# Mutating a minibinder against a DUF3889 domain-containing protein

Target, a DUF3889 domain-containing protein: MKLLRTVPFLLLIGIFYWTIGVQAQIPPYAKWGQVAMKETKERYPNADIIDYHHIGRDTGTSTSTEKFKLWLKEDTREFGLLITITFDKQTEEIIDITSGETTRQQYNRV

Starting binder: DEERRRAAEATLEEFARKAQQGDYEGAKDFAMIFLSEQKEYYPELLKDPKYAPLLKEAKKRFKFKHYFRNQ

The two are predicted to dock like this:
Amino acid sequence: MKLLRTVPFLLLIGIFYWTIGVQAQIPPYAKWGQVAMKETKERYPNADIIDYHHIGRDTGTSTSTEKFKLWLKEDTREFGLLITITFDKQTEEIIDITSGETTRQQYNRV
Amino acid sequence: DEERRRAAEATLEEFARKAQQGDYEGAKDFAMIFLSEQKEYYPELLKDPKYAPLLKEAKKRFKFKHYFRNQ
Repeated sequence: MKLLRTVPFLLLIGIFYWTIGVQAQIPPYAKWGQVAMKETKERYPNADIIDYHHIGRDTGTSTSTEKFKLWLKEDTREFGLLITITFDKQTEEIIDITSGETTRQQYNRV
Repeated sequence: DEERRRAAEATLEEFARKAQQGDYEGAKDFAMIFLSEQKEYYPELLKDPKYAPLLKEAKKRFKFKHYFRNQ
């Protein structure tokens, strides 16, 4: 009930969202987007992910795919990465994650 | 559209949760997802006192140099 007059901004946000976050549900798009980012960090541990875009979802009979494009920066180069995640529609179990590098021109085209 | 709006709200909640935990790399992931994918909800969430501070912090804290042209 009491207001914290001198609490830092990040601490106040944390207290407020602590109570909401206890019921946490990750939205479907954010779940797969973070999966794409985690896979990218494992494959390219020295790269910085500086752009992210969800290309789209295709739904099949028993599986679905989510496709993303990321722009990566390493010390020596920048490049795009196209990521496709295939998962079971009912269980949401990941079946496969594939990726391919792009030039800037290819990245901008998708 | 109500489902997509709830997804956008939950993404910002995950951003705040990760930042509160000190996981700033994880917080950046969710901020990037929102700014790239769910930006259409930005104007209405800026009016919401629950989410407006989160949006301003995400934008201020994470500089995304390449993608803002492709809104």

All structures and binding outcomes here are computed predictions, not measurements.

## I33→F

Q: The I33→F variant and the starting binder are predicted to bind about equally. True or false?

A: False; predicted binding is worse, so I33 stays. Binder I33 rests against target A30, G33 and Y52, whereas the variant cannot be placed reliably. A rigid ring may be too bulky so near the target's helix.

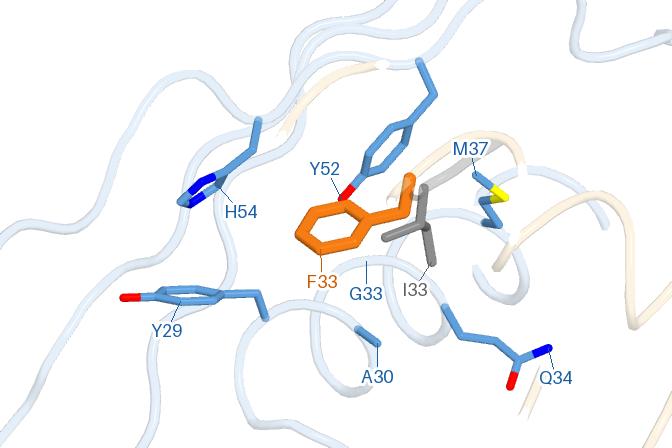
I33→F overlaid on the earlier pose, with the old side chain gray, the new one orange and target residues, including A30, G33 and Y52, blue. The close-ups each come from a single predicted structure, whose polar contacts are dashed; the text goes by what most predictions agree on, which may be fewer bonds.

## T11→I

Q: Imagine changing the working design only by T11→I. How would predicted affinity compare?

A: It is higher, and this becomes the working design. Threonine only grazes target P27 and A30, while isoleucine settles against both, probably suiting their nonpolar surfaces. The pose shifts, adding contacts from binder A10 to target I26 and binder E37 to target Y29, plus a hydrogen bond from binder S36 to target H53.

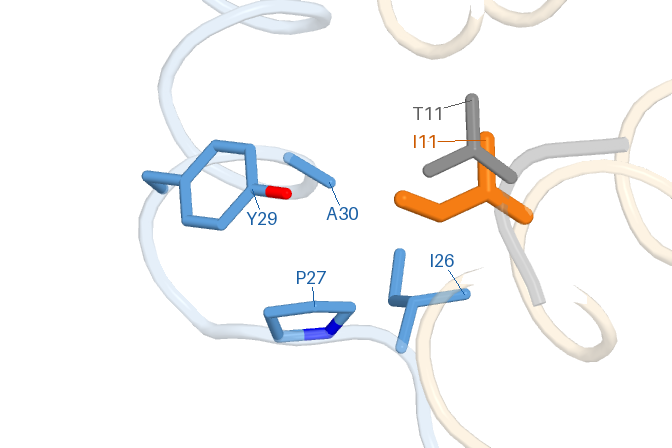
T11→I beside target P27 and A30.

## E57→T

Q: Would E57→T make the binder better?

A: Probably not; predicted binding looks unchanged, and E57 stays. Threonine gives up glutamate's contact with target F9, suggesting that this contact matters little.

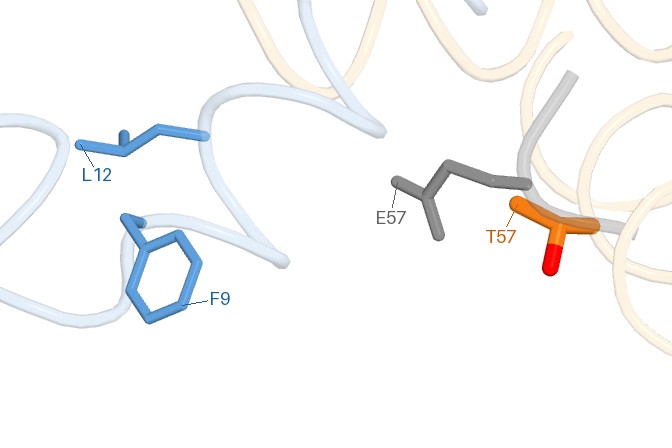
E57→T with target F9 and L12.

## R6→L

Q: A colleague expects R6→L to weaken binding. Do the predictions agree?

A: No, predicted binding is comparable, and R6 stays. Arginine only brushes target A24 and leucine finds no lasting partner, so little seems to be at stake.

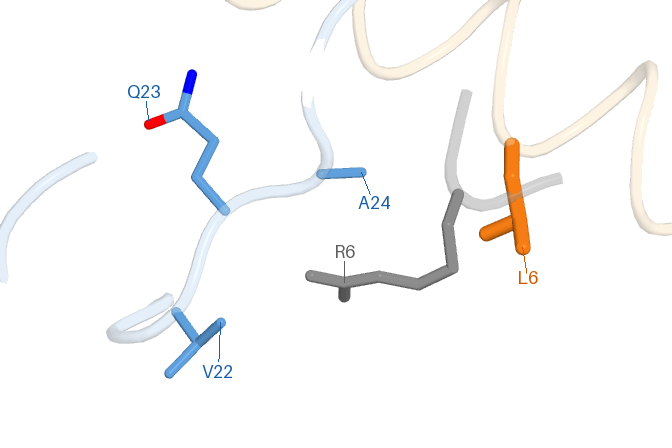
R6→L with target V22, Q23 and A24.

## F30→P

Q: What happens to binding when the binder carries F30→P?

A: Predicted binding deteriorates sharply, and the mutation is dropped. Binder F30 lies against target I26 and Q34, but the variant has no dependable pose. Proline removes the aromatic surface and, lacking a backbone NH, probably disturbs the binder's second helix.

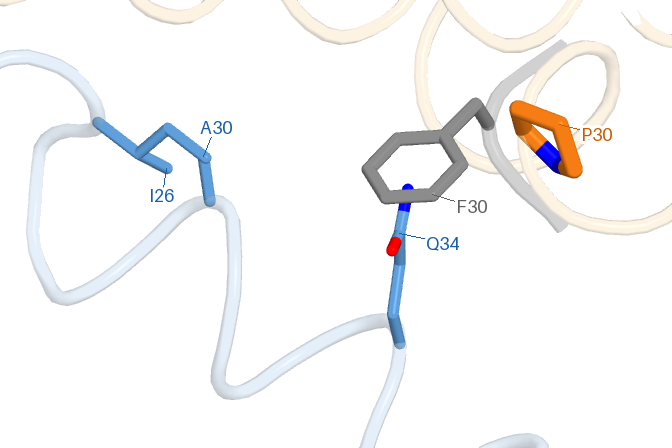
F30→P with target I26, A30 and Q34.

## I11→F

Q: Could I11→F give the binder a tighter hold?

A: No, the modelled hold is looser, so I11 stays. Phenylalanine loses isoleucine's contacts with target P27 and A30, and hydrogen bonds to target H53 and H54 disappear elsewhere. Shape seems to matter here as well as hydrophobicity.

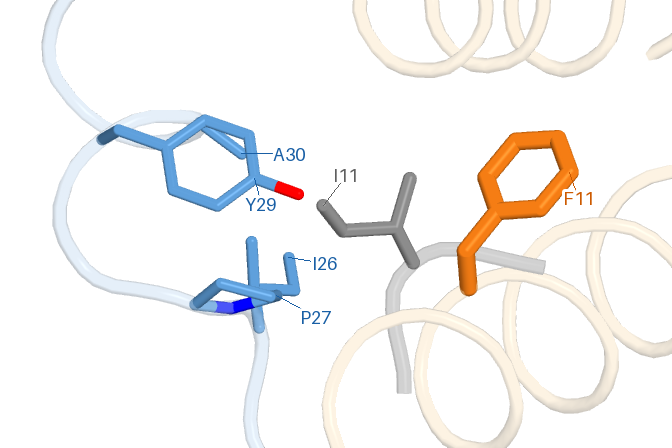
I11→F with target P27 and A30.

## E25→D and F30→M

Q: A design with E25→D and F30→M is predicted to bind about as well as the working design. True or false?

A: False; predicted binding is better, and both are kept. Either acid only skims target K41, and methionine retains phenylalanine's contacts with target I26 and Q34. The pose shifts, perhaps helped by methionine's flexibility, but the contacts do not explain the gain or single out either mutation.

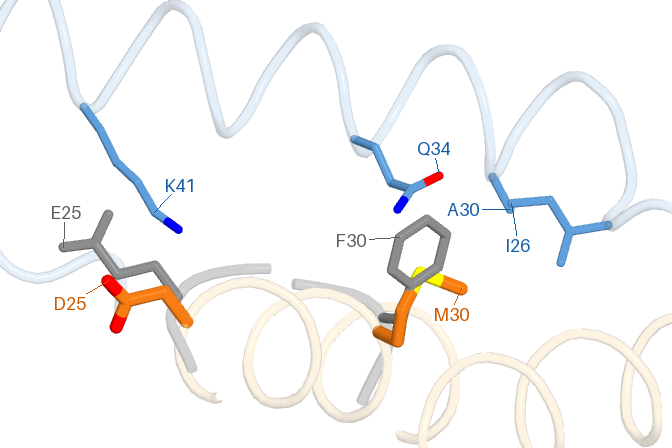
F30→M and E25→D with target I26, Q34 and K41.

## I11→L, D25→K, F68→H and Q71→H

Q: Imagine adding I11→L, D25→K, F68→H and Q71→H. How would affinity compare?

A: Predicted affinity is far lower, and all are dropped. The variant cannot be placed reliably. Beforehand, binder I11 contacts target I26, P27, Y29 and A30, binder F68 contacts target D51, W71, R104 and Y107, and binder Q71 has no steady partner. Disturbed packing could contribute, as could repulsion between the new lysine and target K41.

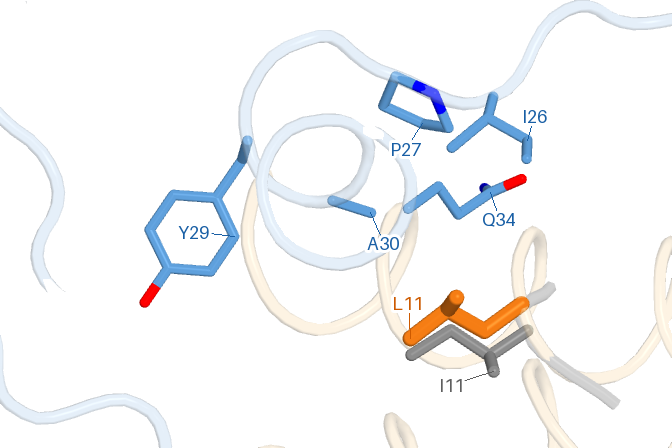
I11→L with target I26, P27, Y29 and A30.

## A7→L, E37→D, Y67→F and Q71→A

Q: Would A7→L, E37→D, Y67→F and Q71→A improve the binder?

A: Probably not; predicted binding looks worse, and none is kept. In a shifted pose, binder D37 keeps target Y29 but loses Y52 and H54, perhaps through shorter reach. Binder F67 only brushes target D51, where tyrosine meets target I50 and W71. Binder position 7 still touches target P27, and position 71 stays uninvolved. No single cause is isolated.

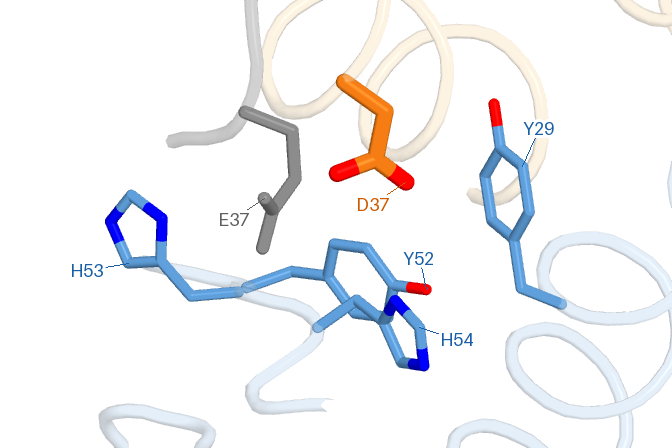
E37→D with target Y29, Y52 and H54.

## I11→K

Q: Is I11→K predicted to bind more poorly, as a colleague suspects?

A: Yes, predicted binding is poorer, and I11 stays. Isoleucine nestles among target I26, P27, Y29 and A30, whereas lysine merely grazes Y29 as the pose shifts. This largely nonpolar patch probably accommodates a charge poorly.

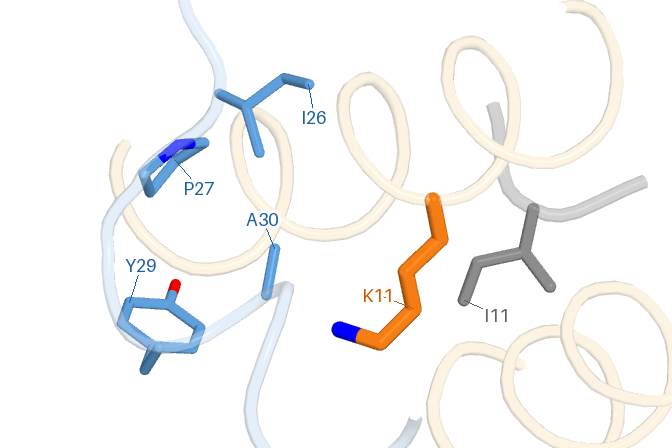
I11→K with target I26, P27, Y29 and A30.

## Q20→R and S36→T

Q: What happens to binding with Q20→R and S36→T?

A: Predicted binding stays level, and neither is kept. Binder position 20 has no steady contact either way. Threonine, like serine, touches target Y52 and hydrogen-bonds to its backbone, so either small hydroxyl side chain seems to serve.

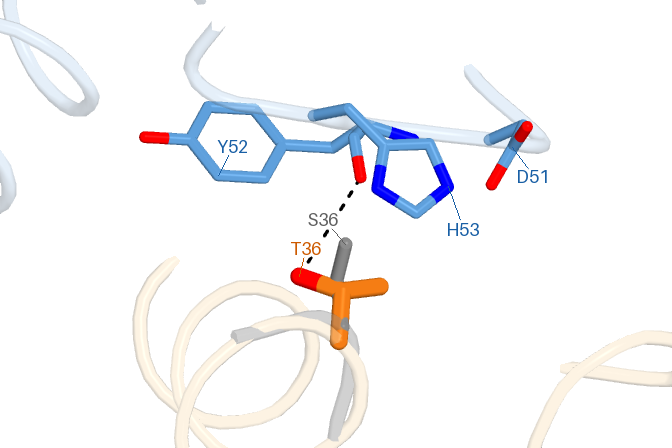
S36→T with target D51, Y52 and H53.

## D29→S

Q: Could D29→S tighten the binder's hold?

A: No, the computed hold stays similar, and D29 remains. Serine keeps the contact with target M37 but loses the salt bridge to target K41. That bridge appears dispensable, perhaps because water competes for both charges.

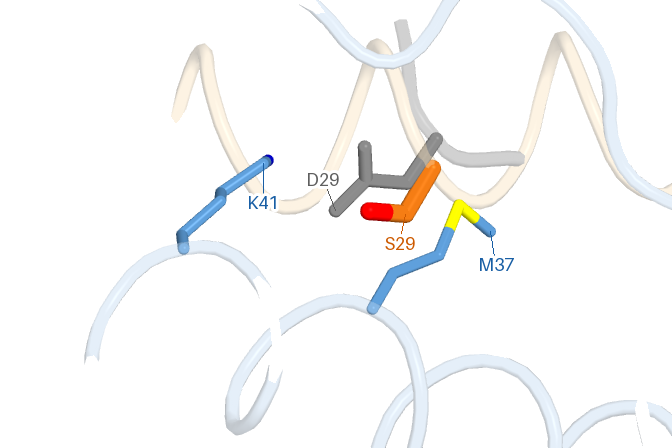
D29→S with target M37 and K41.

## D25→W and Y67→K

Q: D25→W with Y67→K leaves predicted binding about equal. True or false?

A: False; it is far worse, and both are dropped. Tryptophan, like aspartate, only skims target K41, and it also brushes target D48. Lysine loses tyrosine's contacts with target I50 and W71. An exposed tryptophan and lost nonpolar packing are both plausible costs.

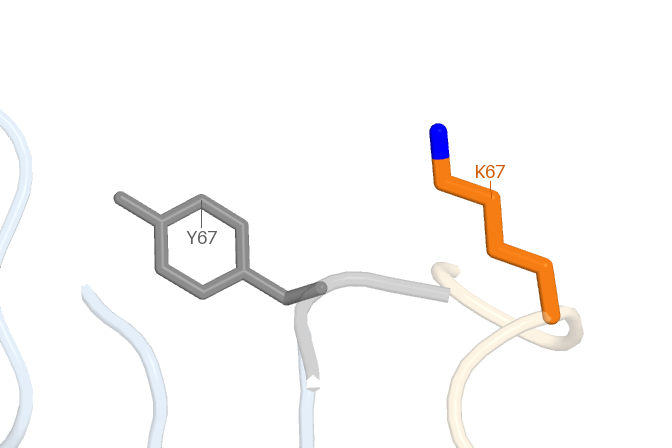
Y67→K with the old binder overlaid on the new pose and no target residue near enough to draw.

## I33→Y and S36→T

Q: Imagine the working design with I33→Y and S36→T. How would affinity compare?

A: Predicted affinity is far lower, and neither is kept. Binder I33 sits against target A30, G33, M37 and Y52, and binder S36 bonds to the Y52 backbone, but the variant has no trustworthy pose. Since threonine is tolerated earlier and I33→F is not, crowding by tyrosine is the likelier cause, though it is not tested alone.

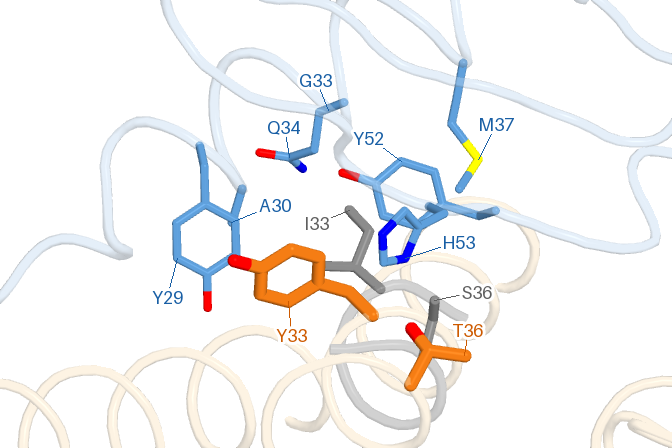
I33→Y and S36→T overlaid on the earlier pose, with target A30, G33, M37 and Y52.

## D25→Q, S36→D, E37→L and F68→H

Q: Would D25→Q, S36→D, E37→L and F68→H make a better binder?

A: Probably not; modelled binding looks worse, and all are dropped. As the pose shifts, binder Q25 meets target K41, and binder D36 trades the backbone bond to target Y52 for bonds to H53 and H54. Binder L37 keeps only target Y29, and binder H68 loses phenylalanine's contacts. The losses apparently outweigh the new bonds.

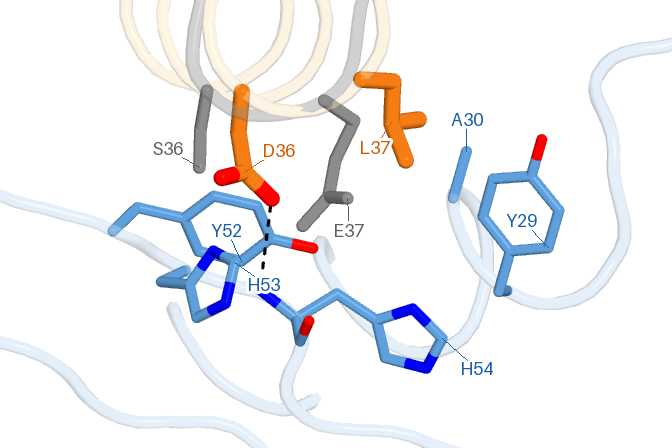
S36→D and E37→L with target Y29, Y52, H53 and H54, the old binder overlaid on the new pose.

## L35→R

Q: A colleague thinks L35→R weakens binding. Is that the prediction?

A: No, predicted binding is stronger, and R35 joins the working design. Leucine has no steady target contact, while arginine lightly reaches target I50 and D51, whose negative charge plausibly attracts it. Binder K28 also gains a hydrogen bond to the target I49 backbone, although binder E37 loses its bond to target H54 and binder M32 leaves target M37.

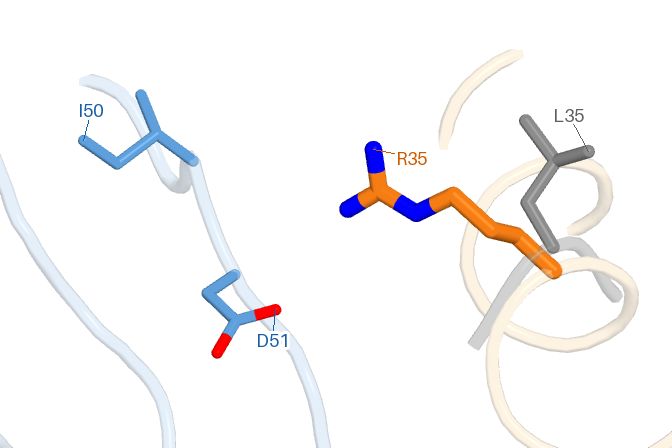
L35→R with target I50 and D51.

## E13→D, Q20→K, K59→A and Y67→L

Q: What happens to binding with E13→D, Q20→K, K59→A and Y67→L?

A: Predicted binding improves, and all are kept. None of these positions, by now including 67, steadily touches the target before or after, so contacts do not explain the gain.

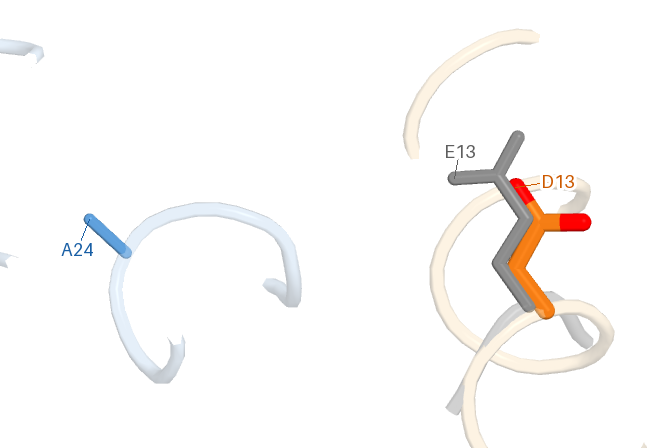
E13→D with target A24.

## What this target wants from a binder

The best design carries T11→I, E13→D, Q20→K, E25→D, F30→M, L35→R, K59→A and Y67→L. It is predicted to bind far better than the start, with a confidently modelled interface.

Final binder: DEERRRAAEAILDEFARKAKQGDYDGAKDMAMIFRSEQKEYYPELLKDPKYAPLLKEAAKRFKFKHLFRNQ

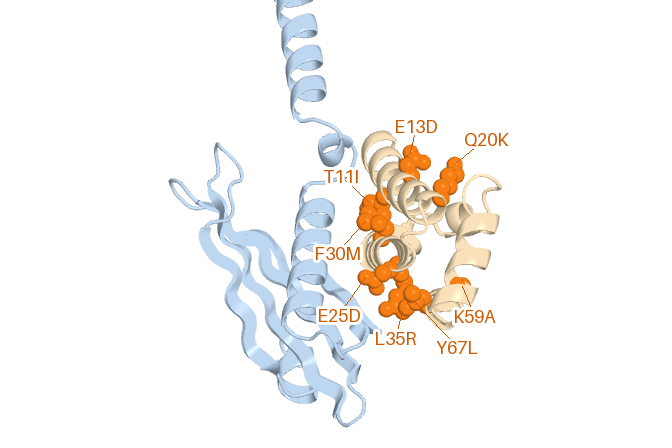
The final complex, with the target pale blue, the binder pale orange and mutated side chains as orange spheres.

The predictions favor an interface carried by the binder's first two helices. On the first, A7 and A10 meet target P27 and I26 respectively. Position 11 does best with isoleucine against target P27, Y29 and A30.

On the second helix, they favor nonpolar side chains without rings: I33 against target A30, M37 and Y52, and M30, adopted together with D25, against target Q34. Binder M32, never varied, lines the target strand from I49 to Y52.

Around that core, they favor a small hydroxyl at binder position 36 for the target Y52 backbone, and arginine at 35, which ends up in a salt bridge with target D51. Binder E37 and Q38 meet target Y29, and binder K28 pairs with target D48. Binder D25 and D29 pair with target K41, though the charge at 29 appears optional.

The predictions disfavor aromatic rings at binder position 33, phenylalanine or lysine at 11, and proline at 30. Replacing binder E37 or F68 also calls for caution, although those setbacks come only alongside other mutations.